# Shaping an antibody against a bacterial LysM domain-containing protein

The starting design is an antibody Fv with no reliably predicted seat on its target, a bacterial LysM domain-containing protein, possibly just one domain of it.

Target sequence: MTDNTQFGIYLNSQQGLVVRITSTYWIPESPEWIYVTAESNATLVEIRQIAKRNSLVDDPDAITWGRIPMKDEDKDT

Starting design: VH: QVQLQQSGAELVRPGTSVKVSCKASGYTFTNSRFEWIKQRPGQGLEWIGVIYPSSGETNYNEKFRVKATLTADKSSSTAYMQLSSLTSDDSAVYFCARGINFYWGQGTLVTVSA VL: DIVMTQAAPSVPVTPGESVSISCRSSKSLSSNPNINNLFWFLQRPGQSPQVLIYRASFRYSGVPDRFSGSGSGTAFTLRISRVEAEDVGVYYCMQALDGSWTFGSGTRLEIK

This is the structural model for those sequences.
Amino acid sequence: MTDNTQFGIYLNSQQGLVVRITSTYWIPESPEWIYVTAESNATLVEIRQIAKRNSLVDDPDAITWGRIPMKDEDKDT
Amino acid sequence: QVQLQQSGAELVRPGTSVKVSCKASGYTFTNSRFEWIKQRPGQGLEWIGVIYPSSGETNYNEKFRVKATLTADKSSSTAYMQLSSLTSDDSAVYFCARGINFYWGQGTLVTVSA
Amino acid sequence: DIVMTQAAPSVPVTPGESVSISCRSSKSLSSNPNINNLFWFLQRPGQSPQVLIYRASFRYSGVPDRFSGSGSGTAFTLRISRVEAEDVGVYYCMQALDGSWTFGSGTRLEIK
């Protein structure tokens, strides 16, 4: 399968956190990250419905926005 | 480590009730859902239902809606399944399982014998 | 109600060879191209089931790479290459769409 950069919403199935990926700075690669939708404007309601319908997490209603890792230069304070 | 420890084997009479327990450890009990599965000797797996300990919400396989009652006790980190009006068809091993992460208990043998 | 069908109740295999186990669902398990709500479990004799494959094609941690899953929609396959004696047991597919579980009837893998 060709690994095209897929921008959009990724869900961490173990933590119940979602991130919006709009650049190649950081792309989730671990198996627990699930590509949910290409719609970068998807709401938490829509994301939770997808997760609930597909049993992606134990508690879909607890899904919330997570943070993308900071760049090293941004952490020097 | 996540562990699910189930109560011991039960030998019970027809028409009575039995309550099977599943004690969770190694994680926060209210952060996951618990599944119950039936397996008769030499037979396949049947899903009974699920309970969410945080809210007490349940969802049952319709086949078991009257037969099984799922509860959870947050203070003891234990999920329970009660089977009512037992018949020989209820003789089986019953498993509890933690939802998406797929940790399974060791199973509880229930034998219904006249 | 979603029905899960494993047409073969048993499959004999010679150690070292490969085998495929099929599973079909009565409704599509794909909510979009990237999510297939299909799981594979192995139950070895006398043991609790253990997960092998999630979302149709991803191996669970610690599962040997000779197990692989494929398929989408309503048709799914578990492939076991270089079968070993410890692979004996019953293989179940399962769906968890809409918060309820449905198991297939199981396929018993038998050596020889």

Every structure and outcome here comes from computation, with nothing measured in a laboratory. Residues are numbered sequentially along each chain, not by an antibody scheme. Each candidate is compared with the working design, the best so far.

## 1. Substitutions in H2, H3 and L1

Heavy-chain Y52I removes a ring, heavy-chain R98D reverses a charge, and light-chain N32T trades an amide for a hydroxyl. None of the old residues has a known partner. How does the combination fare?

It ranks lower and is dropped. Its placement is uncertain too, so contacts offer no explanation.

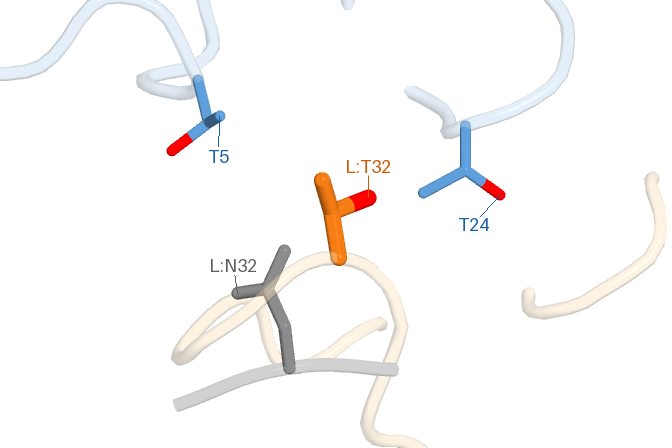
Light-chain N32T near target T5 and T24, with the old binder laid onto the new pose, the old side chain gray, the new one orange and target residues blue. Throughout, dashed lines are the polar contacts of just the one model drawn; a bond that most other predictions lack is treated as absent in the text.

## 2. Substitutions in H3, L2 and L3

What follows from reshaping a hydrophobic side chain with heavy-chain I100L, adding a hydroxyl with light-chain F58Y and removing a side chain with light-chain L97G?

The candidate scores below the start, again without a dependable pose.

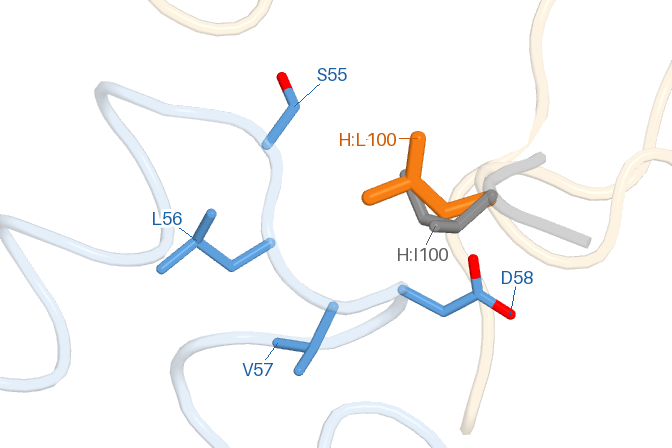
Heavy-chain I100L beside target S55 through D58.

## 3. Substitutions in H1, L1 and L3

Heavy-chain R33Y swaps a positive charge for a ring, light-chain S31T adds a methyl, and light-chain L97Q turns a hydrophobic position polar. Which way does the prediction move?

Computed binding goes down, and no clear interface emerges to show why.

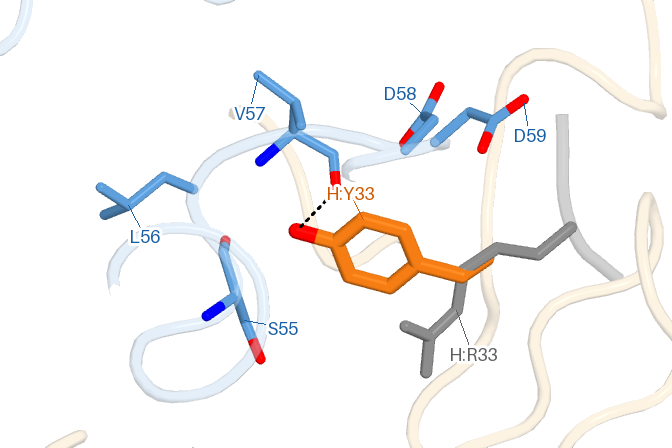
Heavy-chain R33Y beside target S55 through D59.

## 4. Substitutions in H1 and L1

Heavy-chain S32I and R33A and light-chain N34L all replace polar or charged side chains with nonpolar ones. What does a greasier surface do?

This set is computed to be unfavorable, and the antibody remains unplaced.

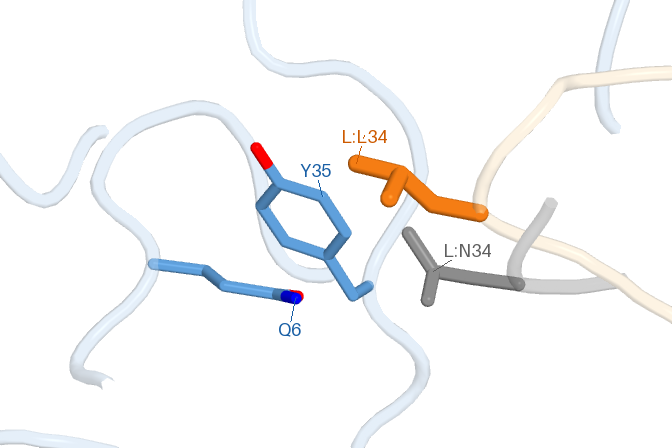
Light-chain N34L near target Q6 and Y35.

## 5. Substitutions in H3, L1 and L3

Heavy-chain I100Q and light-chain L97N put amides where hydrophobic groups were, while light-chain N32Y adds a ring. How does this mixture compare?

It ranks lower, with a pose too doubtful to interpret.

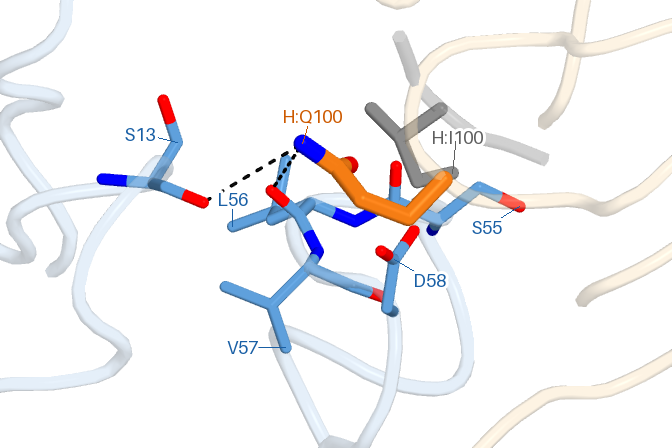
Heavy-chain I100Q near target S13 and S55 through D58.

## 6. Substitutions in H3, L2 and L3

Heavy-chain G99L puts bulk on a flexible position, and light-chain R55I and D98Q each remove a charge. What is their joint effect?

The modelled interaction gets weaker. No binding arrangement is trustworthy enough to suggest a cause.

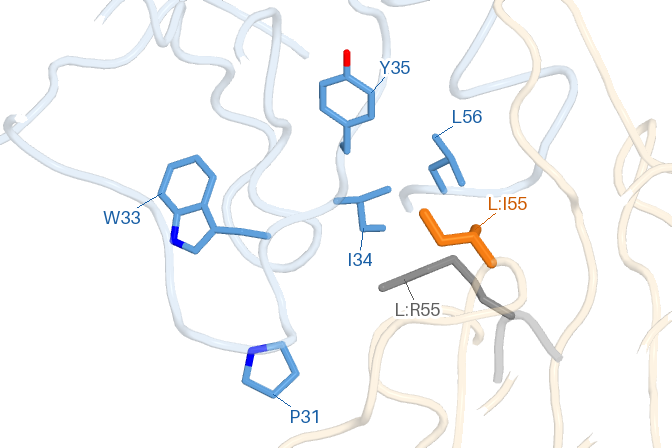
Light-chain R55I near target P31, W33, I34, Y35 and L56.

## 7. Substitutions across the light chain

Light-chain N34T shortens a polar side chain, Y54F strips a framework hydroxyl, and L97W installs a large ring. Where does that leave the design?

The candidate scores about level with the start and still lacks a settled pose. The starting sequence remains the working design.

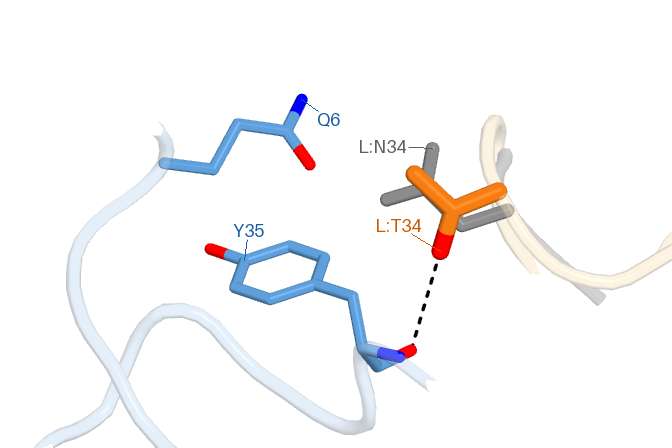
Light-chain N34T near target Q6 and Y35.

## 8. Substitutions in H1 and H3

Heavy-chain S32N adds an amide, while heavy-chain R33Y and R98Y replace arginines with tyrosines. How does exchanging charge for rings play out?

Computed binding goes down, for reasons the uncertain placement cannot reveal.

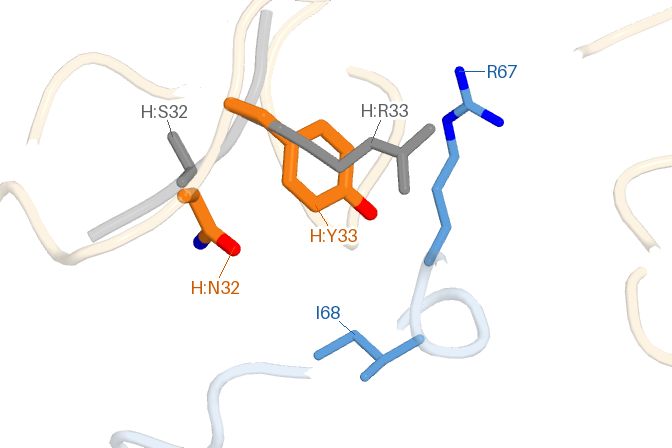
Heavy-chain R33Y and S32N near target R67 and I68, with the old binder laid onto the new pose.

## 9. A substitution in L1

Light-chain N34Y replaces a small amide, which has no established partner, with an aromatic ring. What happens with this change alone?

The modelled interaction gets stronger, and this becomes the working design. A credible pose appears, with the tyrosine lying against Y35 and T37 on a target strand. Its broad face probably gives the loop a foothold. Leucine and threonine here yielded no such pose, although both came with other substitutions.

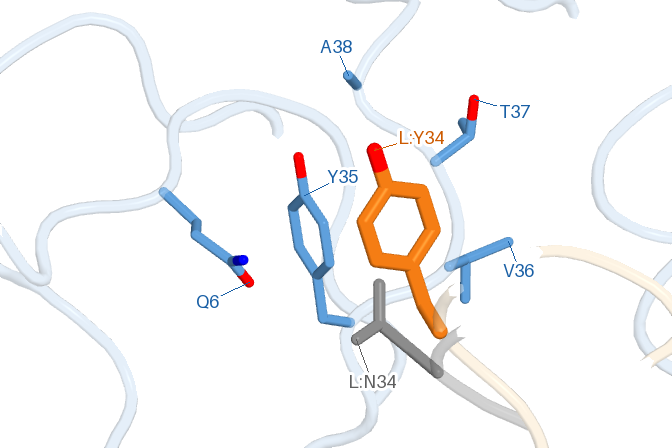
Light-chain N34Y beside target Q6 and Y35 through A38.

## 10. Substitutions in H3, L1 and L2

Heavy-chain I100V trims a residue that rests on target V57 and D58 and hydrogen-bonds to D58 through its backbone. Light-chain S31D changes a hydrogen-bond partner of target N54, and light-chain F58Y alters a residue with no regular contact. How do they fare together?

The candidate ranks higher, and all three carry forward. The valine keeps the isoleucine's contacts, the aspartate forms a salt bridge with target R53, and the tyrosine meets target S30. Light-chain G99 also gains a backbone hydrogen bond to target S55. Charge pairing and extra packing plausibly help, but the credit cannot be divided.

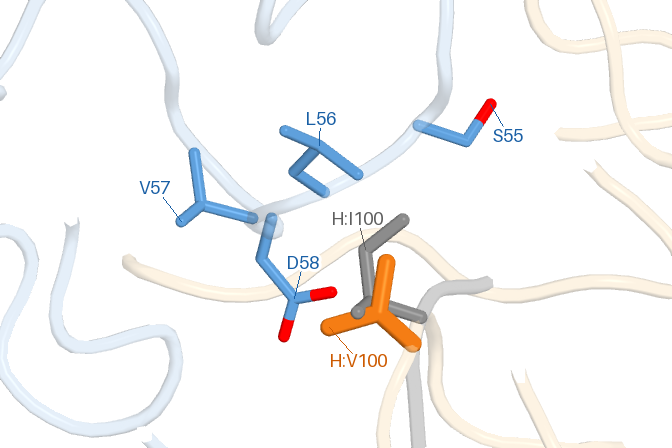
Heavy-chain I100V beside target S55 through D58.

## 11. Substitutions in H1, H2 and L1

Heavy-chain S32G removes a side chain that grazes target D58, and heavy-chain S54R adds charge at a position with no lasting contact. Light-chain N37S shortens a residue hydrogen-bonded to the backbone of target N54. What is the net result?

It scores below the working design and is set aside. The arginine pairs with target D59, the serine keeps the backbone bond and adds a bond to N54 itself, and the glycine still skims D58. However, light-chain G99 loses its bond to target S55. That loss may contribute, but the contacts do not clearly explain the decline.

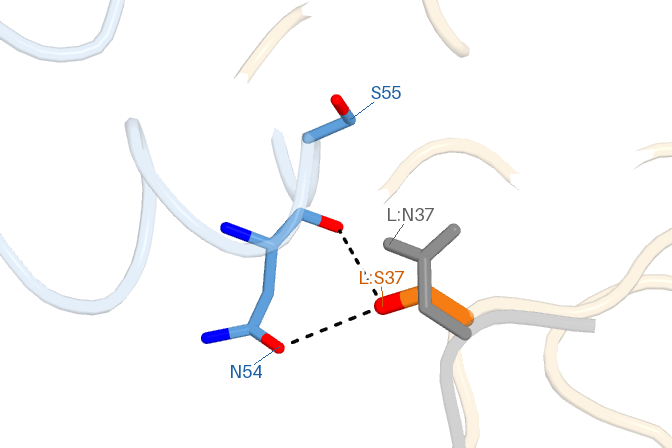
Light-chain N37S beside target N54 and S55.

## 12. Substitutions in H2, L1 and L3

Heavy-chain S54R and light-chain N37S return, now with light-chain L97A, which shrinks a leucine pressed against target R53 and N54. How does this grouping compare?

It is computed to be favorable, and all three are kept. The arginine bridges to target D59, the serine bonds to target N54, and the alanine only brushes the leucine's former partners.

The pose also shifts. Heavy-chain S32 and R33 engage target D58, and heavy-chain Y52 meets target K52. Meanwhile, light-chain Y54 loses its contacts with target P31, and light-chain A96 its bond to target S55. The smaller alanine may let the antibody resettle, though this candidate also differs from the previous one by retaining heavy-chain S32.

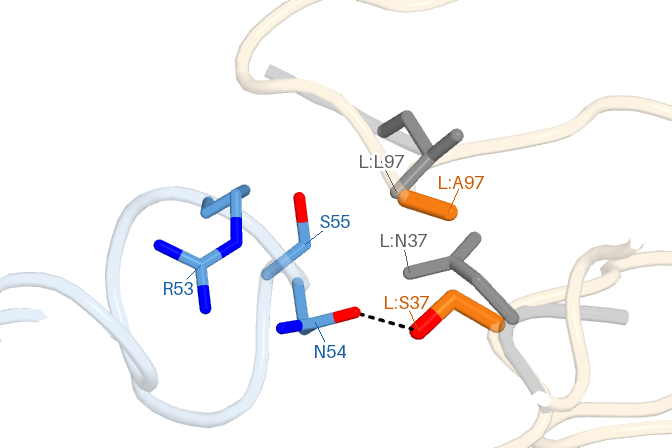
Light-chain N37S and L97A beside target R53, N54 and S55.

## 13. Substitutions in L2 and L3

Light-chain R55I replaces an arginine lying against target I34. Light-chain A96H and A97E enlarge alanines that lightly touch target R53 and N54, and in A96's case S55 too. What comes of a histidine and an acid near the target's arginine?

Computed binding goes down sharply, and the pose becomes unreliable. Crowding at the target helix or loss of the light-chain arginine could be responsible. The candidate is discarded.

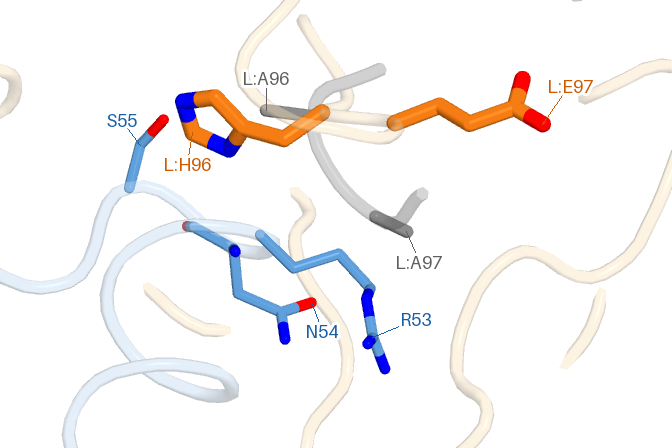
Light-chain A96H and A97E beside target R53, N54 and S55.

## 14. Substitutions across the heavy chain

Heavy-chain S32G removes a side chain resting on target D58, S55A changes one that grazes target D61, and R98Y replaces a salt-bridge partner of D58. Which way does the balance tip?

The candidate scores above the working design, and all three carry forward. The glycine hardly reaches D58, the alanine and tyrosine have no persistent contacts, and heavy-chain V100 loses its packing on target S55. Yet heavy-chain R33 now lies against S55 and hydrogen-bonds to the backbone of target S55 and V57. The benefit may therefore be indirect, coming from a better-seated R33.

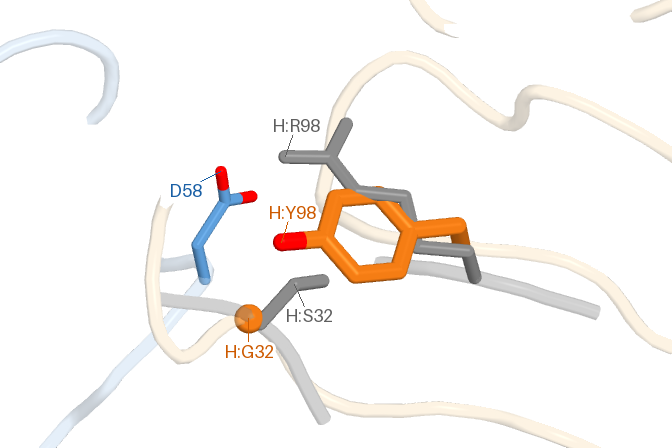
Heavy-chain S32G and R98Y near target D58.

## 15. Substitutions in H1, L1 and L3

Heavy-chain T30N changes a residue without a regular partner. Light-chain I35V trims one nestled against target N54 and L56, and light-chain A96V enlarges one skimming target R53 through S55. What do these modest changes add up to?

The ranking is essentially unchanged, so none is kept. The asparagine bonds to target D58, light-chain V35 adds target V36 to its contacts, and light-chain V96 presses on N54 and S55. Light-chain D98 gains a backbone bond to target R53, while light-chain Y34 and S37 swap old contacts for new ones. New contacts need not raise predicted binding.

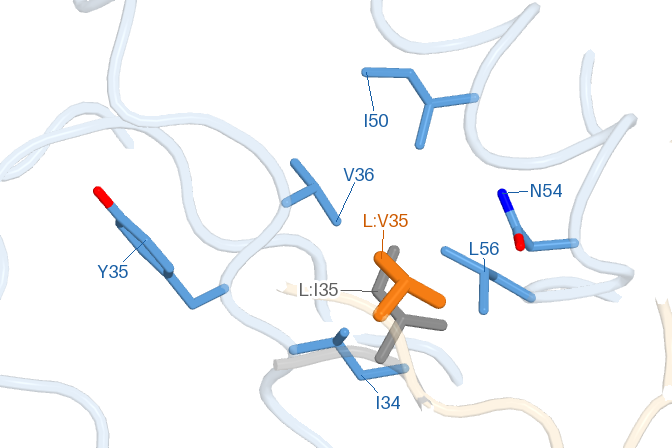
Light-chain I35V near target I34, Y35, V36, I50, N54 and L56.

## 16. A substitution in L2

Light-chain S61Q lengthens a polar residue that makes no consistent contact. What does the extra reach do?

Computed binding holds about steady, and the working design stays. The glutamine finds no partner either, probably because it lies too far from the target.

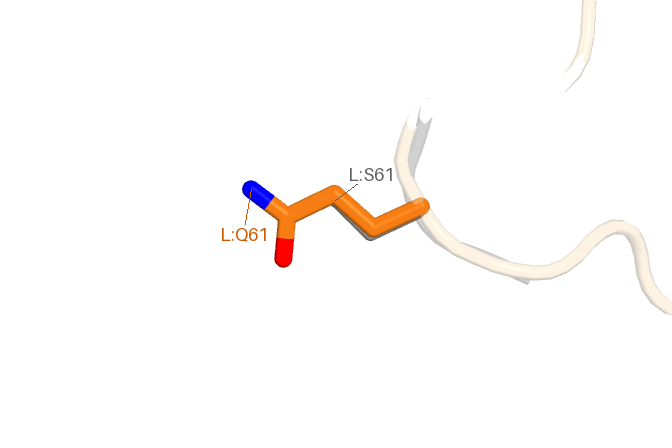
Light-chain S61Q, with no target residue close enough to be drawn.

## 17. A substitution in H1

Heavy-chain R33G removes a side chain that lies on target S55 and bonds to the backbone of S55 and V57. This residue's own backbone also pairs with that of target D58. How does glycine fare here?

The modelled interaction gets far weaker, and no dependable pose remains. The arginine probably anchors the target loop by donating hydrogen bonds to its carbonyls. Glycine cannot supply these, and may also loosen H1.

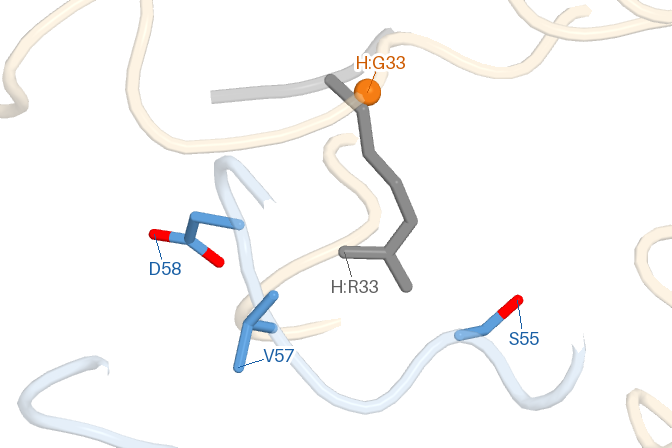
Heavy-chain R33G near target S55, V57 and D58, with the variant laid onto the earlier design's pose.

## What this target asks of a binder

The best design is candidate 14, which ranks far higher than the start and has a confidently predicted interface. It carries heavy-chain S32G, S54R, S55A, R98Y and I100V, and light-chain S31D, N34Y, N37S, F58Y and L97A.

Final design: VH: QVQLQQSGAELVRPGTSVKVSCKASGYTFTNGRFEWIKQRPGQGLEWIGVIYPRAGETNYNEKFRVKATLTADKSSSTAYMQLSSLTSDDSAVYFCAYGVNFYWGQGTLVTVSA VL: DIVMTQAAPSVPVTPGESVSISCRSSKSLSDNPYINSLFWFLQRPGQSPQVLIYRASYRYSGVPDRFSGSGSGTAFTLRISRVEAEDVGVYYCMQAADGSWTFGSGTRLEIK

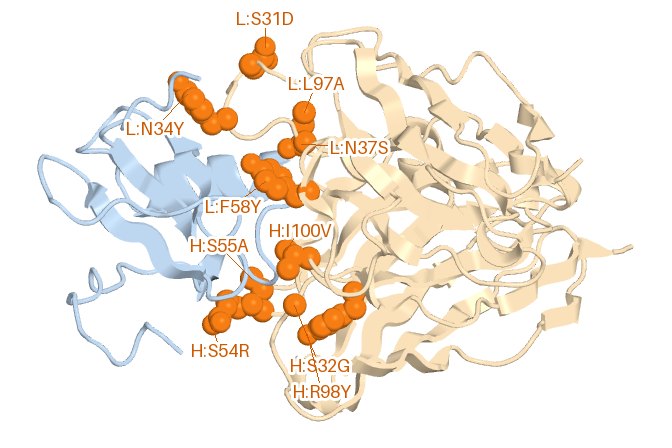
The whole final complex, with the target pale blue, the binder pale orange and side chains that differ from the start as orange spheres.

The predictions favor a grip on the target loop from S55 to D59. Heavy-chain position 33 wants its arginine for backbone hydrogen bonds, and a compact hydrophobic heavy-chain V100 fits against target L56 and V57. Opposite charges pair nearby: heavy-chain R54 with target D59, and heavy-chain E57 with target K52, though E57 also sits near the like-charged target D61. Heavy-chain Y52 covers target K52 and P60.

On the light chain, the predictions favor tyrosine at position 34, finally seated against target Q6 and Y35. Light-chain I35 supplies hydrophobic packing on target N54 and L56, while light-chain S37, G99 and W101 hydrogen-bond along target R53 through S55. Light-chain Y54, R55 and Y58 gather around target P31, with R55 also lying on target I34.

The models argue against stripping heavy-chain R33, and against combining bulky polar residues at light-chain 96 and 97 with the loss of light-chain R55. The firmest evidence concerns light-chain Y34 and heavy-chain R33, each tested alone. The other preferences rest on grouped substitutions or modelled contacts.